How does a small protein grip a surface where positively charged side chains surround an exposed strand edge and a few hydrophobic patches? Charges need partners, backbone groups need hydrogen bonds, and nonpolar surfaces need cover. This is the problem that a zinc-binding domain-containing protein from Sphingomonadaceae poses for a 67-residue minibinder.

Target: MRYDRGGGQHPTSLFEAAAFQYSLEVRCPTCRHRVVFDAHALWWLFERKGWDARLSAVAKRLRCLPCSHHRQGASAARPIIALVRATPTSTSLPLPPARDWKRAVNRFR

Starting binder: MSEYFDSEEEKERFMRNYRRLRRRMIRELGISDERLNEILANAITAGNFDDEEEQEAVFAYVRRNLQ

Predicted starting complex, target first:
């Protein structure tokens, strides 16, 4: 967690983003569409995969499917991530079971 | 090699898995390639489709959006 001069909290990981009730807005710079993920669902996926869940590392795991299908031979930029308070638009990933989320919260504290 | 993938091997694996998944969805859901592209027009996913969970997440998304 990072704090700015005004005492504002800045999550630096998927766990922190989920814990502070952020969602992740993911934008494809090429296709210009965006998807909003539930941070708990992304955290649970990364936890199960053993992937680096720092927000700086998340984009390398994301795939824009239109770009992948139509542009696999051309340069493509990784999706851009921002923290938002918006309601998730994606339901493709399962949420963590309550037990696993509670255990993670207890470890953080 | 594009910045999208860390290696040519990763890219080839992703494309092979994704192409196979697309063929499966077209066959099992009885939809055209064009319809599948419409449903997936705004889809951003995680991973390279290396396991069933990654694949089933997309399959379920497409199934839910057949209407």
């Amino acid at each position: 967690m990072r704090y700015d001069r005004g005492g504002g909290q800045h999550p630096t990981s998927l766990f922190e983003a989920a814990a502070f009730q952020y969602s992740l807005e993911v934008r494809c710079p090429t296709c210009r569409h965006r998807v909003v993920f539930d941070a708990h669902a992304l955290w649970w996926l990364f936890e199960r995969k053993g992937w680096d869940a720092r927000l700086s590392a998340v984009a390398k795991r994301l795939r824009c499917l239109p770009c992948s299908h139509h542009r696999q031979g051309a340069s493509a930029a990784r999706p851009i991530i921002a923290l938002v308070r918006a309601t998730p638009t994606s339901t493709s990933l399962p949420l963590p079971p309550a037990r696993d989320w509670k255990r993670a919260v207890n470890r953080f504290r | 090699m594009s910045e999208y993938f860390d290696s040519e091997e990763e890219k080839e694996r992703f494309m092979r898995n994704y192409r196979r998944l697309r063929r499966r969805m077209i066959r099992e859901l009885g939809i055209s390639d064009e319809r599948l592209n419409e449903i997936l027009a705004n889809a951003i996913t995680a991973g390279n489709f290396d396991d069933e969970e990654e694949q089933e997440a997309v399959f379920a998304y497409v199934r839910r959006n057949l209407q």

All structures and outcomes here are computed rather than measured. Each mutant is compared with the working design, the best so far, and its edits carry forward only if it ranks better. Residues belong to the binder unless identified as the target's.

## Mutant 1

Loop residue D6 forms salt bridges with target K60 and R78, while R22 in the first helix rests against target H69. What follows from D6->N and R22->K?

Prediction: The mutant ranks worse. N6 keeps only a hydrogen bond to target R78, and K22 has no lasting contact. The lost charge pairing is a likely cause.

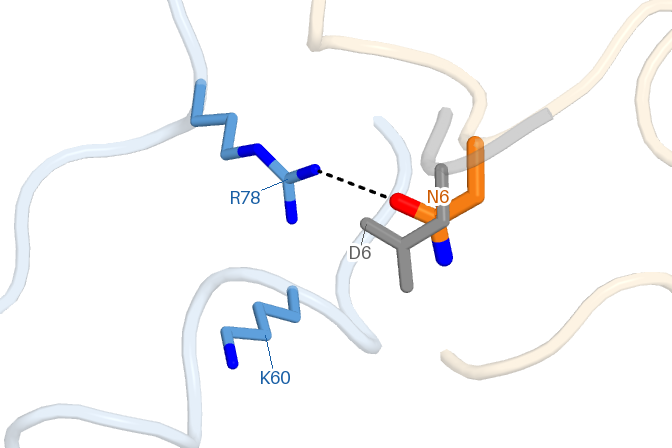
D6->N, with the old side chain gray, the new one orange, and target K60 and R78 blue. Dashes in these pictures mark polar contacts in a single prediction; some don't hold up in repeat predictions, and the text doesn't count them.

## Mutant 2

R22 touches target H69, and loop residue N42 touches target H33. What do R22->H and N42->A do?

Prediction: The ranking is about the same. H22 loses its contact and A42 only grazes target H33 and V35, suggesting that neither original side chain is essential.

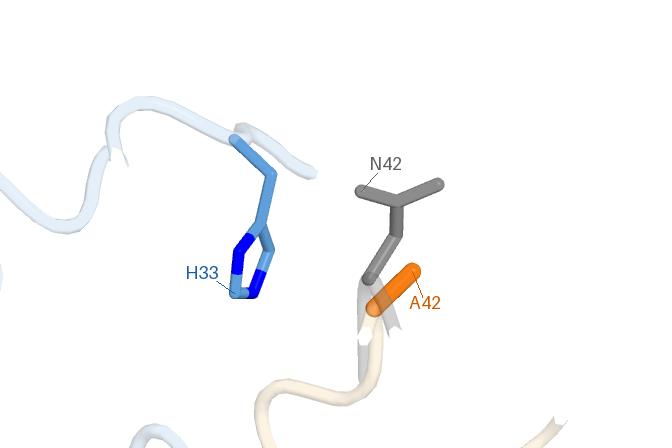
N42->A beside target H33.

## Mutant 3

Loop residue G47 bonds backbone to backbone with target R61. How does G47->Y fare alongside N42->L, next to target H33?

Prediction: It ranks worse. L42 still meets target H33, and Y47 reaches target L45, S92 and L93, but the backbone bond disappears. The added packing apparently cannot compensate for a disturbed loop.

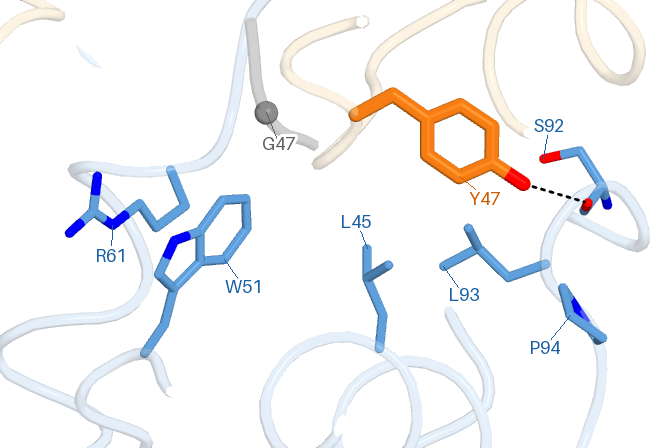
G47->Y among target L45, R61, S92 and L93.

## Mutant 4

F5, in the opening loop, lies against target R63, while helical K11 brushes target Q72 and G73. What comes of F5->Q with K11->P?

Prediction: The rank hardly moves. Q5 has no stable partner, P11 skims target R63, and Y4 loses its bond to target C64. The contacts do not explain why these losses are tolerated.

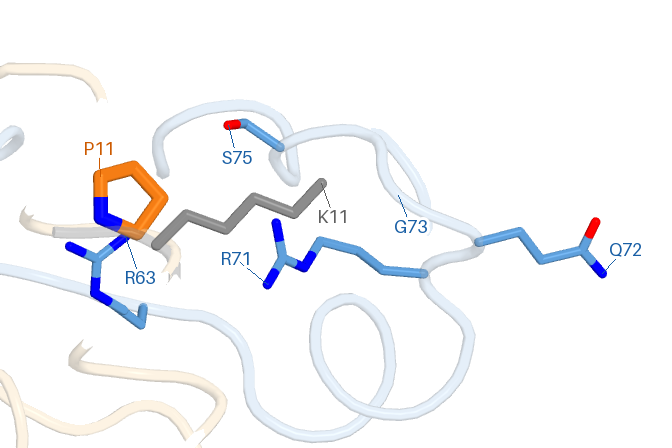
K11->P near target R63, Q72 and G73.

## Mutant 5

In the third helix, E53 and E54 pair with target R48 and K49, respectively. What happens with E53->I and E54->P?

Prediction: This pair ranks far worse, and the binder cannot be placed reliably. Removing two complementary charges and putting proline in a helix could both contribute.

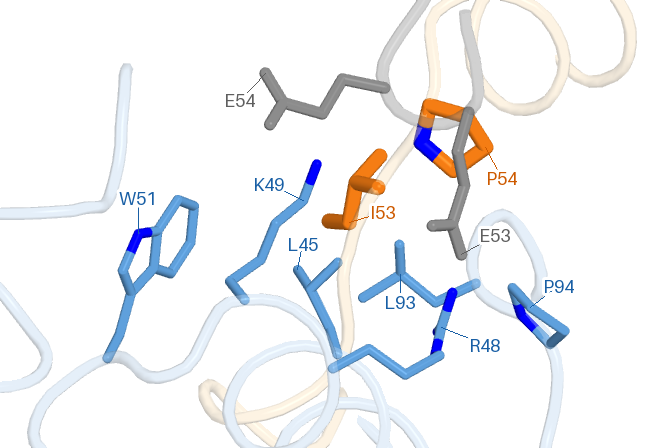
E53->I and E54->P laid onto the earlier pose, near target R48 and K49.

## Mutant 6

F5 contacts target R63, and E53 pairs with target R48. What about a larger ring and a shorter acid, F5->W and E53->D?

Prediction: The mutant ranks better and becomes the working design. W5 spans target R63 and G73, while D53 keeps the salt bridge and adds contact with target P94. Either edit may help by extending the packing while preserving the original chemistry.

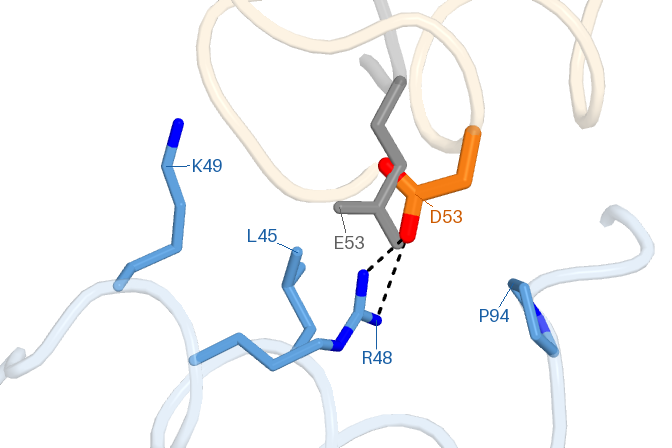
E53->D near target R48, K49 and P94.

## Mutant 7

Strand residue A46 lightly touches a hydrophobic patch, and loop residue N48 now hydrogen-bonds to target K49. How do A46->M and N48->Y fare?

Prediction: Together they rank far worse. M46 nestles against target F37, L42, L45, L62 and L93, and Y48 meets target W51 and R63. However, A43 loses its backbone bond to target L65, so the extra bulk may pry the paired strands apart.

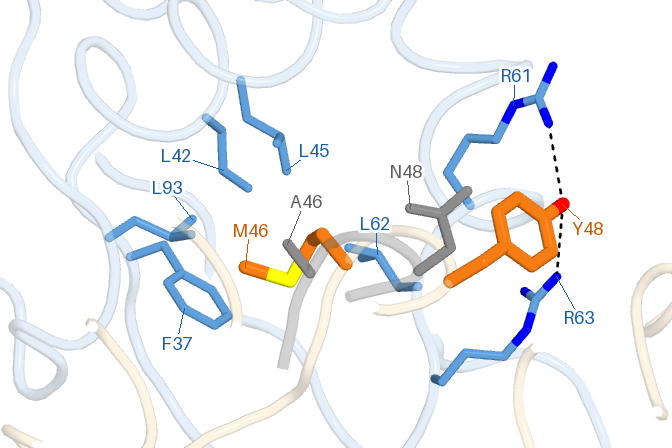
A46->M and N48->Y among target F37, L45, L62 and R63.

## Mutant 8

G47 bonds to the backbone of target R61, and D51 in the same loop pairs with target K49. What follows from G47->A and D51->K?

Prediction: The result ranks far worse. Both interactions give way to glancing contacts. The loop may need glycine's flexibility, and K51 may be repelled by target K49.

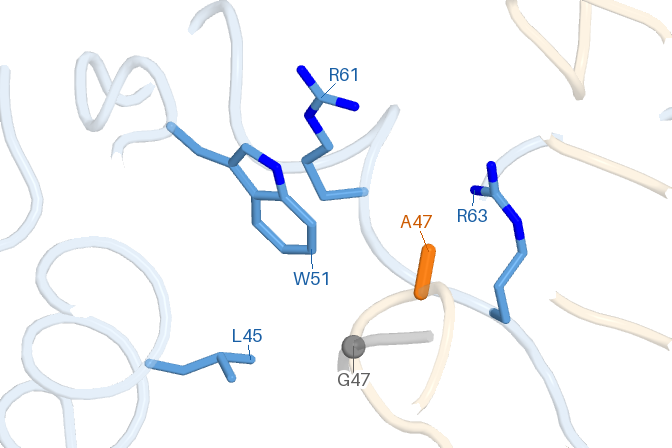
G47->A near target W51, R61 and R63.

## Mutant 9

In the first helix, Y18 covers target L65 and H69, and R22 hydrogen-bonds to that histidine. What if Y18->N and R22->Y move the tyrosine one turn along?

Prediction: The mutant ranks far worse. No trustworthy pose emerges, so lost cover over target L65 is only a possible explanation.

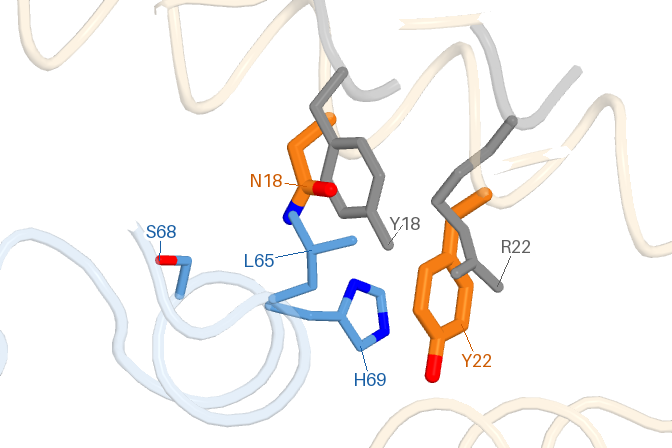
Y18->N and R22->Y near target L65, S68 and H69.

## Mutant 10

Loop residue Y4 lies against target R63, G73, A77 and R78, and bonds to the backbone of target C64. K11 grazes target Q72. What do Y4->F and K11->Q change?

Prediction: They rank worse. F4 only skims target A76 and R78, and Q11 brushes target G73. Tyrosine's hydroxyl may help seat the ring.

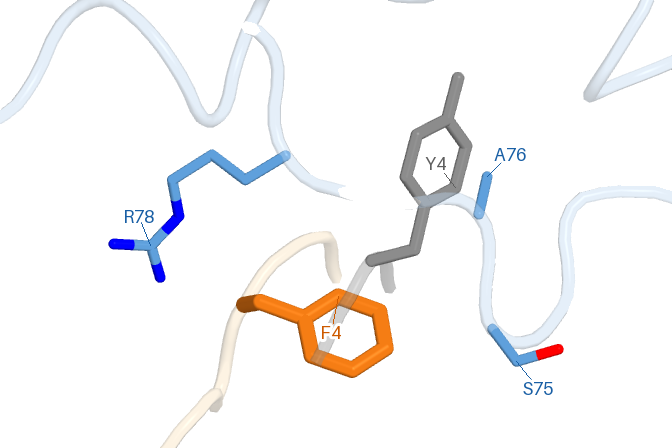
Y4->F near target A76 and R78, with the old binder laid onto the new pose.

## Mutant 11

N42 rests on target H33, and A57 in the third helix rests on target S92 and L93. How do N42->R and A57->S compare?

Prediction: This mutant ranks better and takes over as the working design. R42 adds a hydrogen bond from its backbone to target H33, while S57 bonds to target T91 and the backbone of target S92. A small hydroxyl plausibly suits that polar loop, though either edit could be responsible.

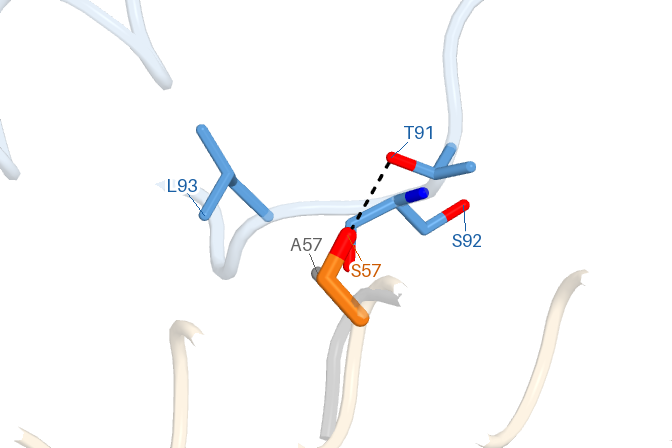
A57->S beside target T91, S92 and L93.

## Mutant 12

E10, in the first helix, pairs with target R61 and R63, while K11 grazes target Q72. What comes of E10->D and K11->E?

Prediction: The pair ranks far worse. D10 keeps both salt bridges and E11 brushes target R63, but Y4 loses three hydrogen bonds. The edits may displace the neighboring loop.

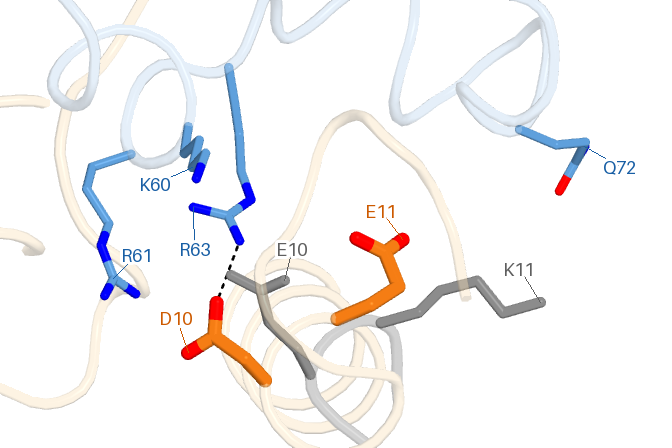
E10->D and K11->E near target R61, R63 and Q72.

## Mutant 13

A46 borders the patch around target L62, and N48 bonds to target K49. What happens with A46->Q and N48->Q?

Prediction: The mutant ranks far worse. It adopts a different pose, with Q46 grazing target E47 and R48 and Q48 lacking a steady partner. A long polar side chain at position 46 probably fits the patch poorly.

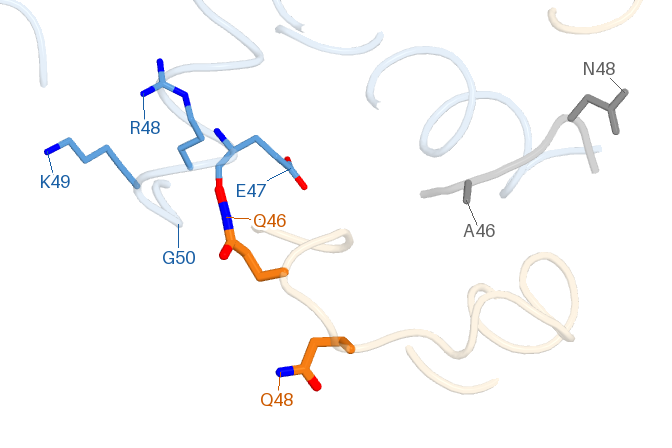
A46->Q and N48->Q near target E47, R48 and K49, with the old binder laid onto the new pose.

## Mutant 14

W5 now contacts target R63 and S68 and bonds to the backbone of target Q72, a residue that helical R19 just reaches. What about W5->M with R19->L?

Prediction: It ranks far worse. M5 disengages, L19 skims target H69, and E3 and Y4 lose backbone bonds. Tryptophan may brace this loop, although the earlier tolerance of glutamine argues against a strict need for a ring.

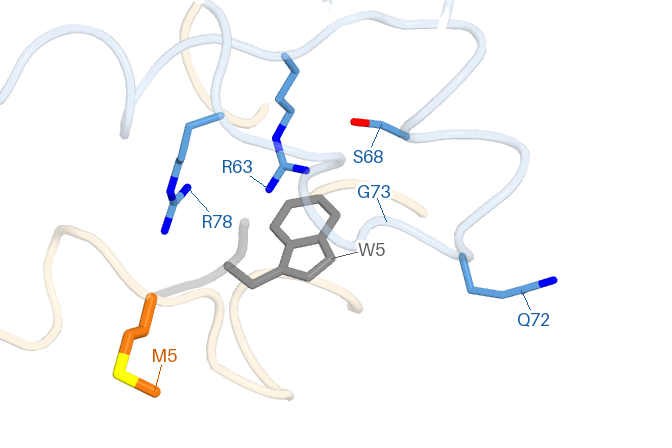
W5->M near target R63, S68 and Q72.

## Mutant 15

G47 bonds to target R61, and R64 in the third helix brushes target T91. How do G47->V and R64->Q fare?

Prediction: They rank far worse. V47 keeps the backbone bond and meets target L45 and W51, while Q64 remains peripheral. Y4 and W5 lose hydrogen bonds, hinting that accommodating valine shifts the binder.

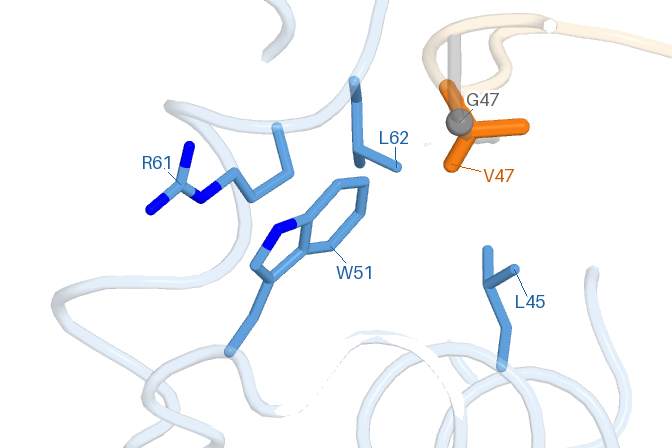
G47->V among target L45, W51 and R61.

## Mutant 16

D6 pairs with target R78, and E10 with target R61 and R63. What follows from D6->E and E10->K?

Prediction: The combination ranks worse. E6 bridges target K60 and R78, but K10 puts a positive charge near target R61. That reversal probably outweighs the added salt bridge.

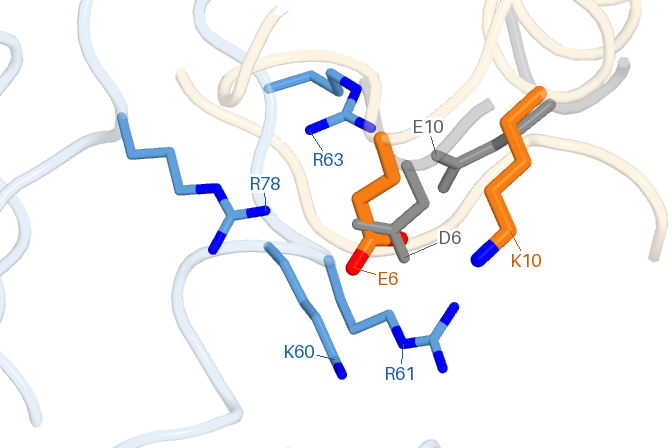
D6->E and E10->K among target K60, R61, R63 and R78.

## Mutant 17

Y4's side chain bonds to target C64 and S68, while A46 sits lightly against the hydrophobic patch. What do Y4->F and A46->N bring?

Prediction: This mutant ranks far worse. F4 still meets target R63, A76 and R78, and N46 only grazes target R61, L62 and R63. Both the missing hydroxyl and a poorly partnered amide may matter.

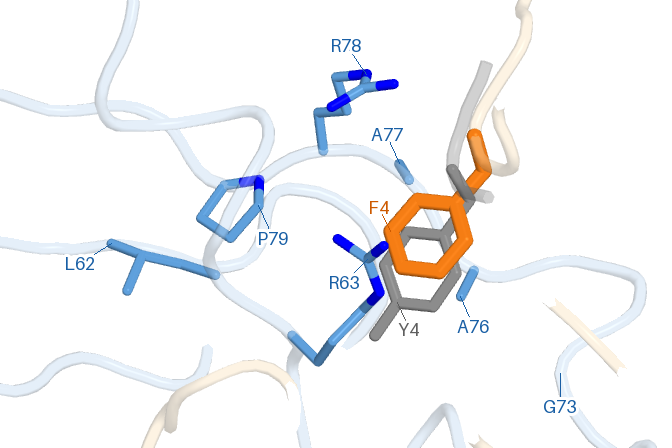
Y4->F near target R63, A76 and R78.

## Mutant 18

Y4 lies between target R63 and R78. Strand residue T45 pairs with the backbone of target R63 and touches target L65. What about Y4->D with T45->W?

Prediction: The result ranks far worse. W45 keeps those contacts and adds target S92, but D4 scarcely reaches target R78. A short acid apparently cannot replace the ring's broad packing, even among arginines.

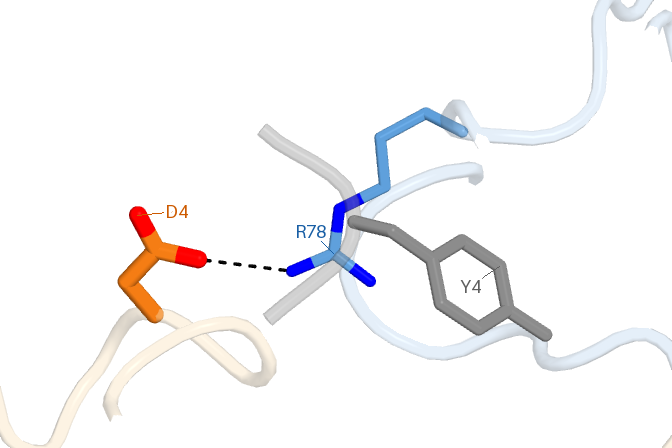
Y4->D near target R78, with the old binder laid onto the new pose.

## Mutant 19

E10 bridges target R61 and R63, and loop residue A43 meets target L65 through packing and a backbone bond. What happens with E10->M and A43->V?

Prediction: The mutant ranks worse. V43 preserves both interactions, whereas M10 finds no lasting partner, making the lost salt bridges the likelier cause.

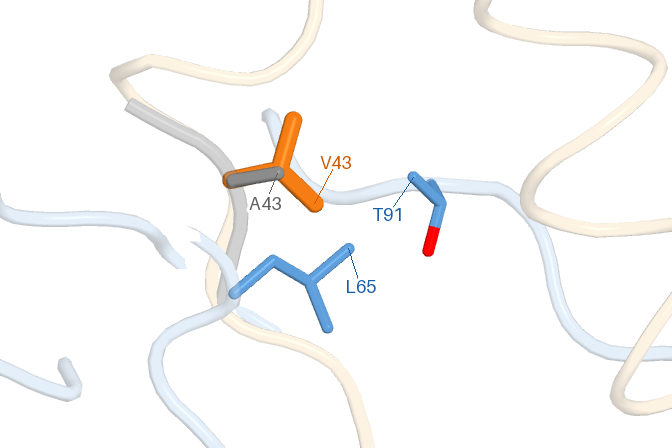
A43->V near target L65 and T91.

## What the target wants

The best design overall is mutant 11, which carries F5->W, E53->D, N42->R and A57->S. It ranks far better than the start, and its interface is predicted with confidence.

Final binder: MSEYWDSEEEKERFMRNYRRLRRRMIRELGISDERLNEILARAITAGNFDDEDEQESVFAYVRRNLQ

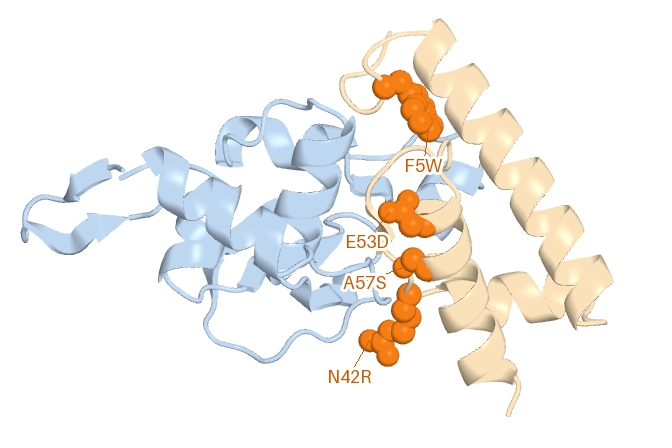
The final complex, with the target pale blue, the binder pale orange, and side chains that differ from the start as orange spheres.

Because the edits come in pairs, preferences at single positions remain inferences. The predictions favor a closely paired strand, with A43, T45 and G47 bonding to the backbone of target L65, R63 and R61. Hydrophobic I44 covers target V26 and V35, while Y18, F49 and V58 surround target L65. Aromatic Y4, W5 and F14 gather around target R63, with the first two also supplying hydrogen bonds.

Around this core, the predictions favor acids at binder positions 6, 10, 51, 53 and 54, facing the target's lysines and arginines, along with R42 beside target H33 and a small hydroxyl at position 57. They disfavor neutralizing or reversing those acids, replacing Y4 or Y18, and enlarging A46 or G47, even when the larger side chain makes new contacts.